Tuning a minibinder against a GNAT family acetyltransferase

The starting design was a 65-residue minibinder that laid one of its strands alongside a strand of its target, a GNAT family acetyltransferase from Alphaproteobacteria, and leaned against a neighboring helix. All structures and binding effects described here were computed, and none was tested experimentally.

Target sequence: MSTDTLTFRPIEDGDIEDVVALWQRCDLTRPWNDPAKDIAFARAQPNADILLGILDGRIAASVMVGHDGHRGIVYYVAVDPDHRRKGLGRQVMQAAEAWLVERGVWKLNLVVRPENEGVRSFYEQLGYEVEPRLNMARRLIDQDTDRDGKGRPAYSSDS

Starting binder sequence: EKIYTVVSLFRIGGRPMIKVIPARSYEGLVKKVERFLESIKDSADNYEEVLRNAYKDLDKIKKAQ

Co-folded model of the target and the binder:
């Protein structure tokens, strides 16, 4: 009664438009990226999936969860703004963690922009700790030279 | 709510699913888990395995209390 609970299932073809809309409302997309291609790529991988949090038959949340053969990572962590402050973000991360633990992954890394204090606080309240590291990147295929993927909630760092 | 469990890999229509179940106490958690398991009893392809795993997880939580 006090907290709505989500059921998580993998994304299906019929969900894609609604998921992209969710990501847009959460400011997780860029106009020059094709989120449908990100979805297709992740779904083709044995070590990744996109989990949708379902509330009352509707998509209320998402997480792209995966691992690189070593550590876990999440992207596209989203909670519908209409369901903010209902503890759903915690449930999203608990589902992603369970997904990884079931696959033998015991550590999940993510990247938060240092200026995003709200996102940092969210993960710290869930028990994530800041590990001081430099996250370094190189663009291998250059389609948009003046942007670096703004709007994504987290990136992994190598350790 | 200070406690939770995850019921994982229950398959409905062949799709593996995950349910996060939070509660304020162990007793409340057990009731919520049992209610959820009953709700999927006739639809989960692997119900017996899910049932065994859910109770194993609850036992671990009980021993951690």
């Amino acid at each position: 009664m006090s907290t709505d609970t989500l059921t998580f299932r993998p994304i299906e073809d019929g969900d894609i438009e609604d998921v992209v809309a969710l990501w847009q409302r959460c400011d997780l997309t860029r106009p020059w990226n094709d989120p449908a291609k990100d979805i297709a790529f992740a779904r083709a991988q044995p070590n990744a999936d996109i989990l949708l949090g379902i509330l009352d038959g509707r998509i209320a949340a998402s997480v792209m969860v995966g691992h690189d053969g070593h550590r876990g990572i999440v992207y596209y962590v989203a909670v519908d703004p209409d369901h903010r402050r209902k503890g759903l973000g915690r449930q999203v991360m608990q589902a992603a963690e369970a997904w990884l633990v079931e696959r033998g992954v015991w550590k999940l890394n993510l990247v938060v922009r240092p200026e995003n204090e709200g996102v940092r606080s969210f993960y710290e309240q869930l028990g994530y700790e800041v590990e001081p590291r430099l996250n370094m990147a190189r663009r291998l295929i250059d389609q948009d030279t003046d942007r670096d993927g703004k709007g994504r909630p987290a990136y992994s760092s190598d350790s | 709510e200070k406690i939770y469990t995850v019921v994982s890999l229950f398959r409905i229509g062949g799709r593996p699913m995950i349910k996060v179940i939070p509660a304020r106490s162990y007793e409340g958690l057990v009731k919520k888990v049992e209610r959820f398991l009953e709700s999927i009893k006739d639809s989960a392809d692997n119900y017996e395995e899910v049932l065994r795993n859910a109770y194993k997880d609850l036992d671990k939580i009980k021993k951690a209390q």

On the binder's second strand, Ile18 made a backbone hydrogen bond with target Phe8 and rested against Ala95 and Trp99 of the target helix. Binder Lys19 hydrogen-bonded to target Thr5 and Thr7, while binder Val20 nestled among target Phe8, Gln91, Gln94 and Ala95. The binder's first strand met the helix at target Gln94, Ala98 and Glu102. A script chose mutations in the binder, always applying them to the best design so far, called the template.

The first variant combined E1K and V20H, and it was predicted to bind far more weakly. Binder Glu1, in a loop, had only grazed target Thr3, whereas Val20 sat in the middle of the interface. The variant could not be placed with confidence, perhaps because a polar ring fitted poorly where a small hydrophobic side chain had been.

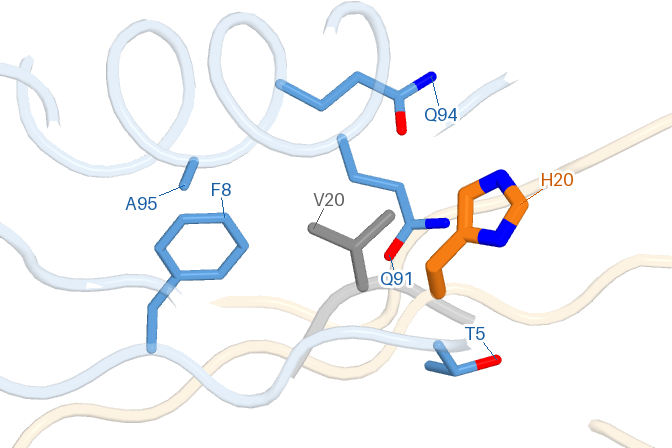
V20H near target Phe8, Gln91, Gln94 and Ala95, with the old side chain gray, the new one orange and target residues blue. Dashes in these pictures mark polar contacts in a single prediction; the discussion ignores those that don't recur across predictions.

With E1H, S8N, M17D and R24L, predicted affinity decreased sharply. Binder Ser8 had hydrogen-bonded to target Glu102, and binder Met17 had lain against target Arg9, while the two loop positions hardly reached the target. No reliable pose emerged. Disturbing either strand contact might have been responsible.

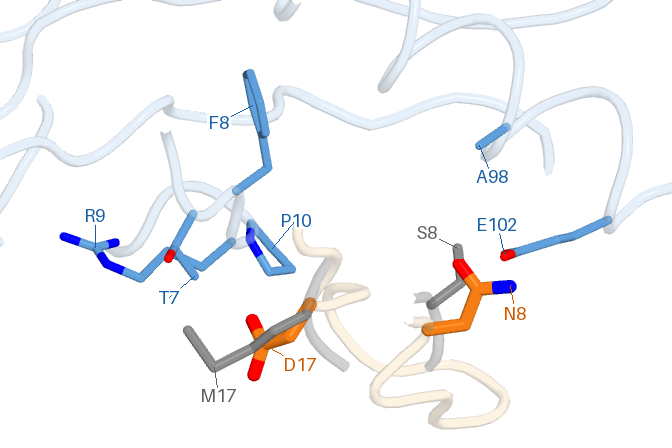
M17D and S8N laid onto the template's pose, near target Arg9 and Glu102.

R24K with D42E left predicted affinity about the same, and the template stayed. Both loop mutations preserved charge. The binder lost a faint contact between its Arg24 and target Ser2, and position 42 made no lasting contact either way.

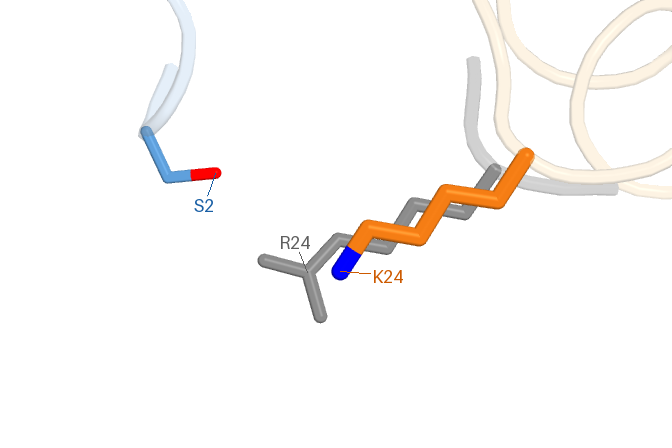
R24K beside target Ser2.

A variant carrying I18Q and V20Y underperformed badly in silico. It had no dependable pose. Glutamine brought a polar group to the position that had met target Ala95 and Trp99, and tyrosine added considerable bulk at the one beside target Phe8. Either could have spoiled the hydrophobic fit.

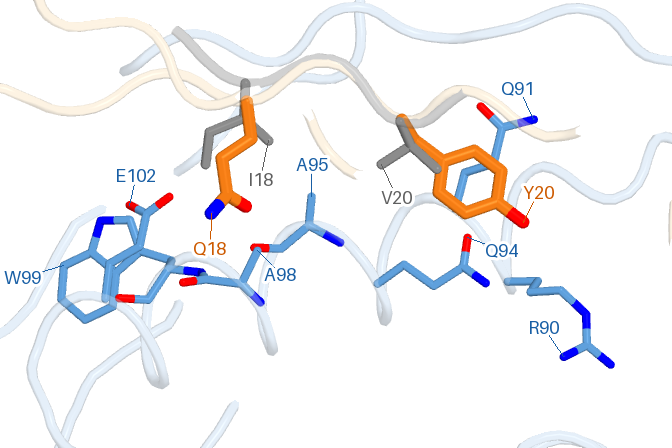
V20Y and I18Q laid onto the template's pose, near target Gln91, Gln94, Ala95 and Trp99.

Together, L9V, F10I, I18V and K19F were expected to reduce affinity. The valines shortened side chains that had reached target Glu102, Ala95 and Trp99, and phenylalanine could not reproduce the lysine's side-chain hydrogen bonding. Binder Phe10 had only brushed target Thr7. With the new pose uncertain, the cause remained open.

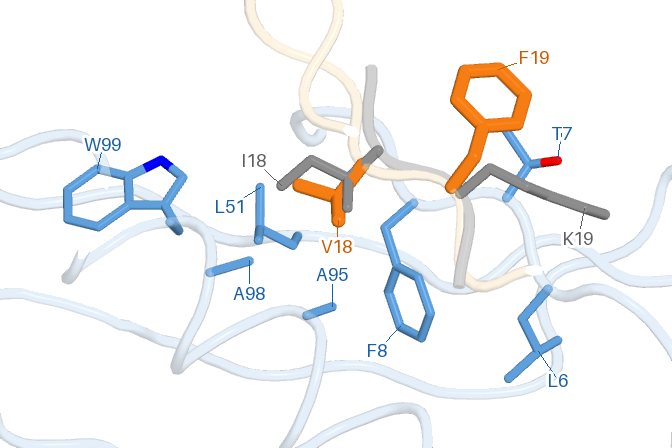
I18V and K19F near target Thr7, Phe8, Ala95 and Trp99.

Next came R15N and P22L, and predicted affinity increased greatly. Binder Arg15's salt bridge to target Glu12 vanished, but Leu22 reached target Thr3, Thr5 and Gln91, where proline had met only Thr5. Binder Val20 gained a backbone hydrogen bond to target Leu6, and binder Ile3 settled against target Met1, while the binder's Tyr4, Val6 and Ser8 lost their helix contacts. Longer strand pairing plausibly outweighed those losses. Both mutations entered the template.

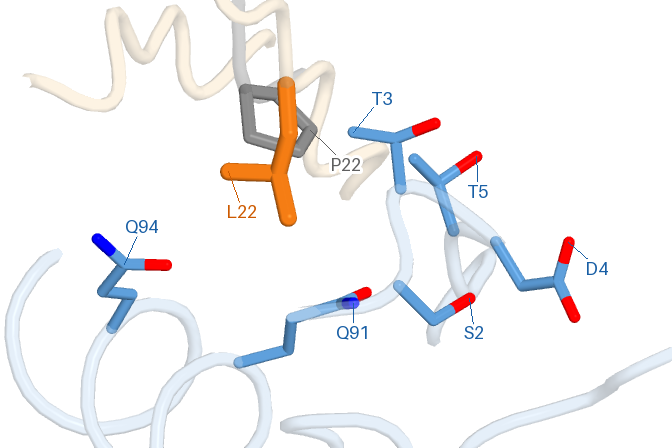
P22L near target Thr3, Thr5 and Gln91.

Against this new template, L22P with R35E was predicted to bind much more weakly. Binder Pro22 again touched only target Thr5, and both the backbone bond to target Leu6 and the contact with target Met1 disappeared. Some helix contacts returned, and binder Asn15 hydrogen-bonded to target Glu12. Position 35, in the binder's helix, stayed off the interface, suggesting that leucine supported the longer pairing in this background, though an indirect effect of R35E was possible.

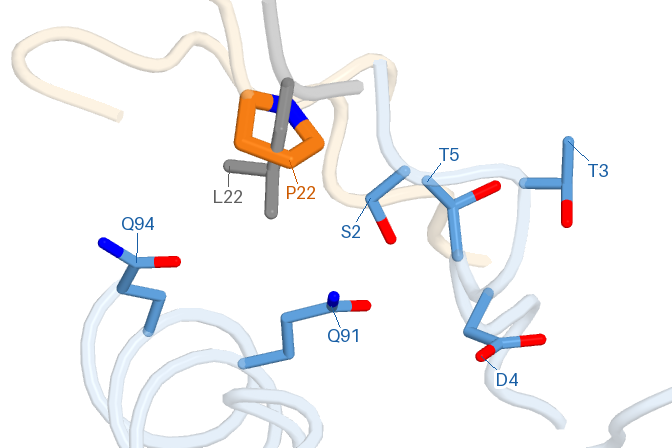
L22P near target Thr3, Thr5 and Gln91.

The pair K19N and I21L caused a steep decrease in predicted affinity. Its placement on the target was unresolved. Binder Ile21 had only skimmed target Thr5, so the likelier problem was that asparagine lacked the reach to replace lysine's hydrogen bonds to target Thr5 and Thr7.

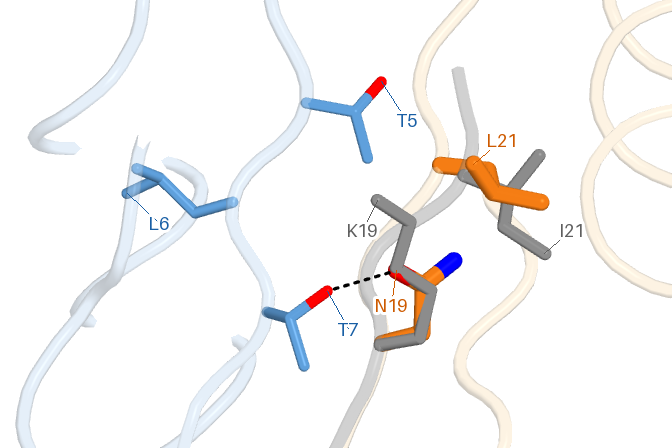
K19N and I21L beside target Thr5, Leu6 and Thr7.

F10W and K19L together underperformed by a wide margin in silico. Again no trustworthy pose appeared. Leucine offered no polar side-chain group to the target's threonines, and tryptophan enlarged a residue at the fringe of target Thr7. This polar face of the target strand may have suited neither.

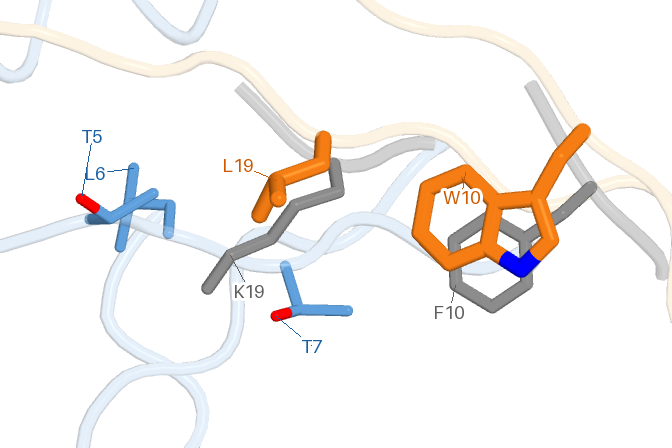
K19L and F10W beside target Thr5, Leu6 and Thr7.

Introducing T5N and V20N was expected to reduce affinity substantially. Binder Thr5 had made only glancing contact with target Gln94, but binder Val20 had pressed against target Phe8 and Gln91. The variant found no convincing position. Since asparagine is close to valine in size, polarity at position 20 seemed a plausible cause.

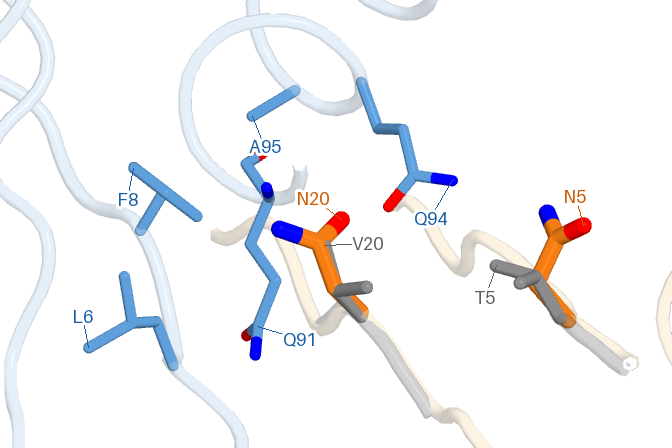
V20N and T5N laid onto the template's pose, near target Phe8, Gln91 and Gln94.

Predicted affinity decreased heavily with I18L and L22R. Leucine kept position 18 hydrophobic but gave up beta branching, the fork near the backbone that favors strands. Arginine put a charge where the binder had rested on target Thr3, Thr5 and Gln91. Either might explain why the modeled pose became unreliable.

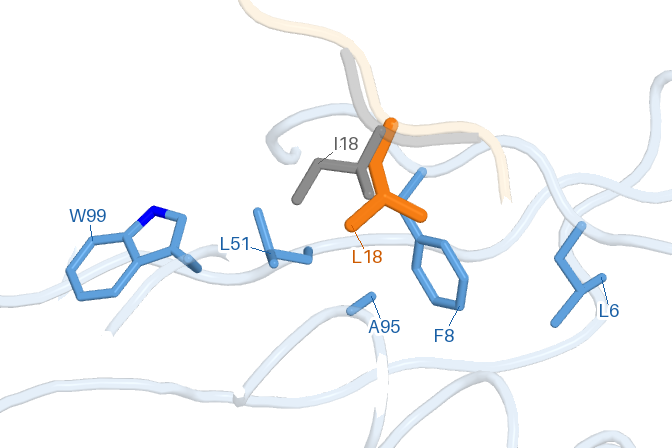
I18L laid onto the template's pose, near target Phe8, Ala95 and Trp99.

The variant with L9M and A23V was predicted to bind far more weakly. Binder Met9 still lay against target Glu102, and binder Leu22 even gained a contact with target Arg90. Binder Val23 lost alanine's light touch on target Thr3, and binder Ile3 left target Met1. These small shifts did not readily explain so large a drop.

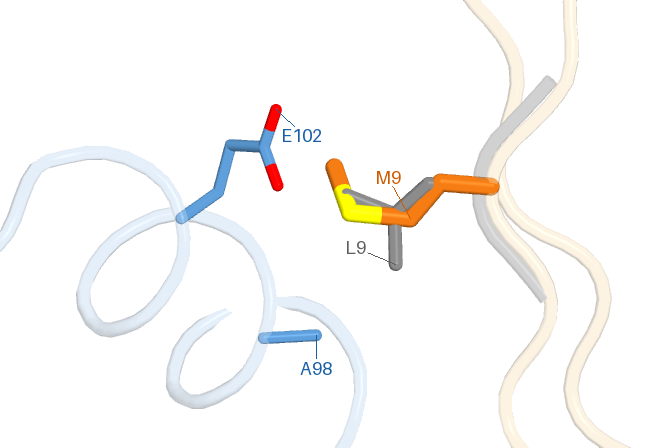
L9M near target Ala98 and Glu102.

K19R with R24V underperformed the template in silico. Binder Arg19 preserved the hydrogen bonds to target Thr5 and Thr7. In this template, however, binder Arg24 had hydrogen-bonded to the backbone of target Met1, and valine merely grazed target Thr3. That lost bond was the more visible explanation, although K19R could also have carried a cost.

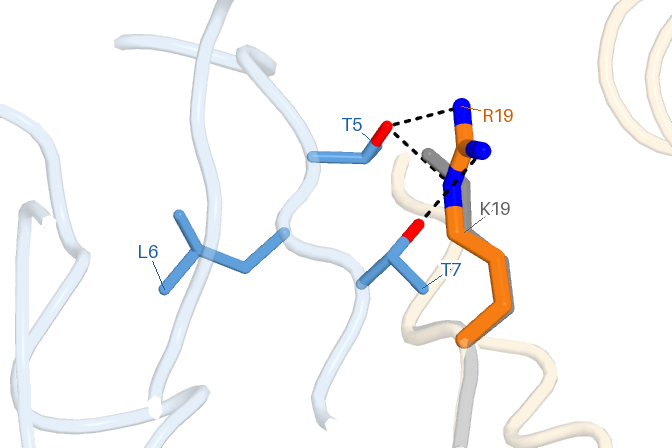
K19R beside target Thr5, Leu6 and Thr7.

A variant combining T5S, L22P, F36W and N46D was predicted to bind more tightly. Binder Ser5 hydrogen-bonded to target Gln94, which threonine had scarcely reached. This time binder Pro22 lay against target Thr3, Asp4, Thr5 and Gln91, and the backbone bond to target Leu6 survived. The binder's Val7, Met17 and Ile21 gained contacts with target Gln94, Thr7 and Thr5, respectively, while its Ile3 left target Met1.

Proline could evidently coexist with the longer pairing, given suitable surroundings. Binder Trp36 and Asp46 made no steady target contact but might have acted through the fold, so no single mutation could take the credit. All four were carried into the template.

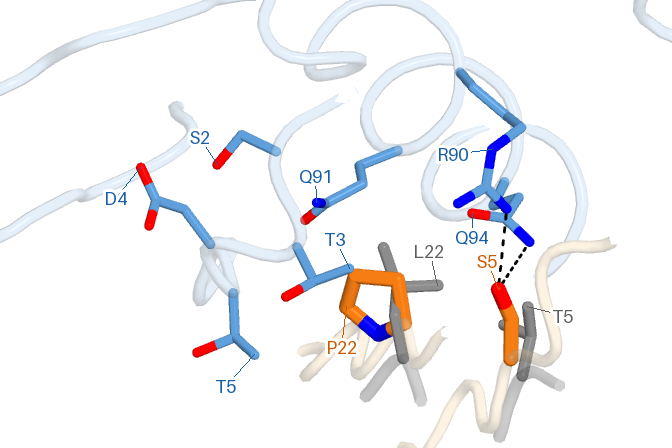
L22P and T5S near target Thr3, Asp4, Thr5, Gln91 and Gln94.

From there, S5E, L9H, I18F and K19L were expected to reduce affinity severely. They replaced the binder's hydrogen-bonding partners for target Gln94, Thr5 and Thr7, altered the residue facing target Glu102, and put an aromatic ring at position 18. No clear pose remained, possibly because so many contacts were disturbed at once.

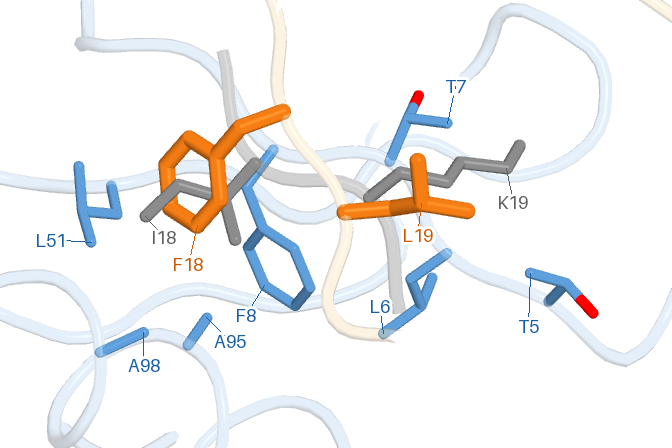
I18F and K19L near target Thr5, Thr7, Phe8 and Ala95.

With K19T, P22S, A23L and R24V, the design strongly underperformed in silico. Its placement was uncertain. This stretch of the binder had held the target's N-terminal segment, from Met1 to Thr7, and the shorter side chains at positions 19 and 24 probably could not span the same gaps.

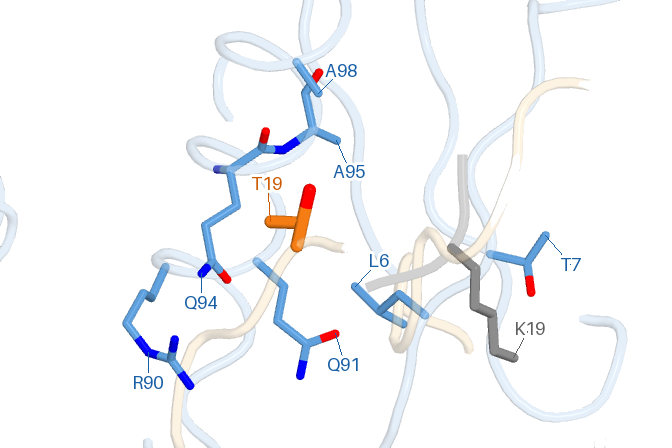
K19T laid onto the template's pose, with target Leu6, Thr7, Gln91 and Gln94.

The combination of I3R, P16Q, I18Y and K19M was predicted to bind much more weakly. Binder Ile3 had been off the interface, but Pro16 had rested on target Pro10. Tyrosine may have crowded target Ala95 and Trp99, and methionine lacked lysine's hydrogen-bonding amine. There was no reliable pose to confirm either idea.

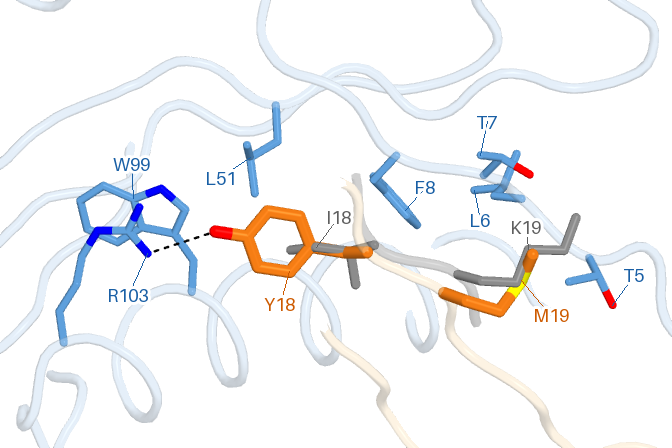
I18Y and K19M near target Thr5, Thr7, Phe8 and Trp99.

After K19A, P22T, R24K and E38K, predicted affinity decreased. Binder Ala19 only brushed target Leu6 and Thr7, binder Thr22 kept just the contact with target Gln91, and binder Lys24 let go of target Met1 and Thr3. Position 38 stayed off the interface. The binder still docked, and its Val20 gained a contact with target Ala95, apparently too little to compensate.

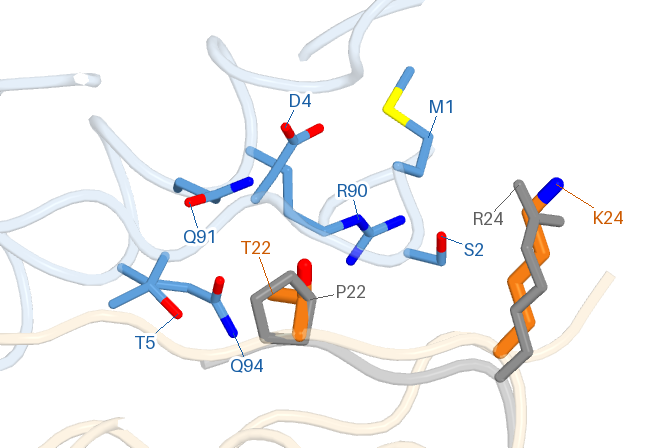
P22T and R24K near target Met1, Asp4, Thr5 and Gln91.

The best design overall carried T5S, R15N, F36W and N46D, with position 22 back at its original proline. It had a confidently modeled interface and was predicted to bind far more tightly than the starting design.

Final binder sequence: EKIYSVVSLFRIGGNPMIKVIPARSYEGLVKKVERWLESIKDSADDYEEVLRNAYKDLDKIKKAQ

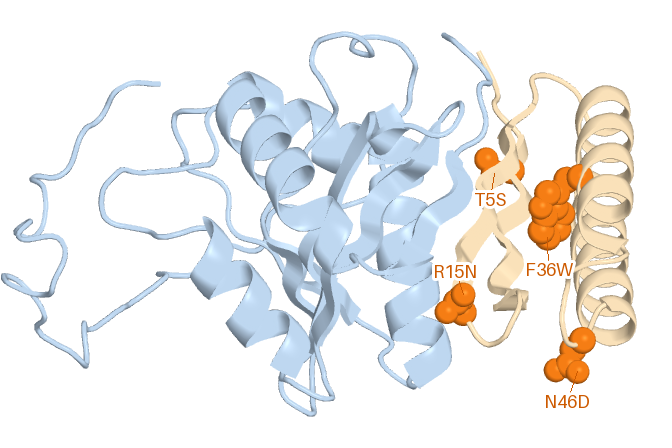
The final complex, with the target pale blue, the binder pale orange and side chains that differ from the start as orange spheres.

The predictions favored a binder strand paired with the target's, through backbone hydrogen bonds from binder Ile18 to target Phe8 and from binder Val20 to target Leu6. Both binder positions did best with beta-branched hydrophobic side chains facing the target helix. Between them, a long hydrogen-bond donor, Lys19, suited target Thr5 and Thr7.

Around that core, the models favored a hold on the target's N-terminal loop. Binder position 22 could be leucine or proline, depending on the surrounding sequence, and did best when it reached target Thr3 and Gln91 as well as Thr5. In the best design, binder Arg24 and Lys32 hydrogen-bonded to target Met1 and Thr3, respectively. Along the target helix, the binder's small polar Ser5 and its Val7 met Gln94, and its Leu9 met Glu102. The salt bridge to target Glu12 appeared dispensable.

The predictions argued against polar or aromatic residues at binder positions 18 and 20, short or nonpolar ones at 19, and replacing Arg24 once it had engaged the target's backbone. Because every variant carried several mutations, these preferences were inferred from recurring patterns across the designs.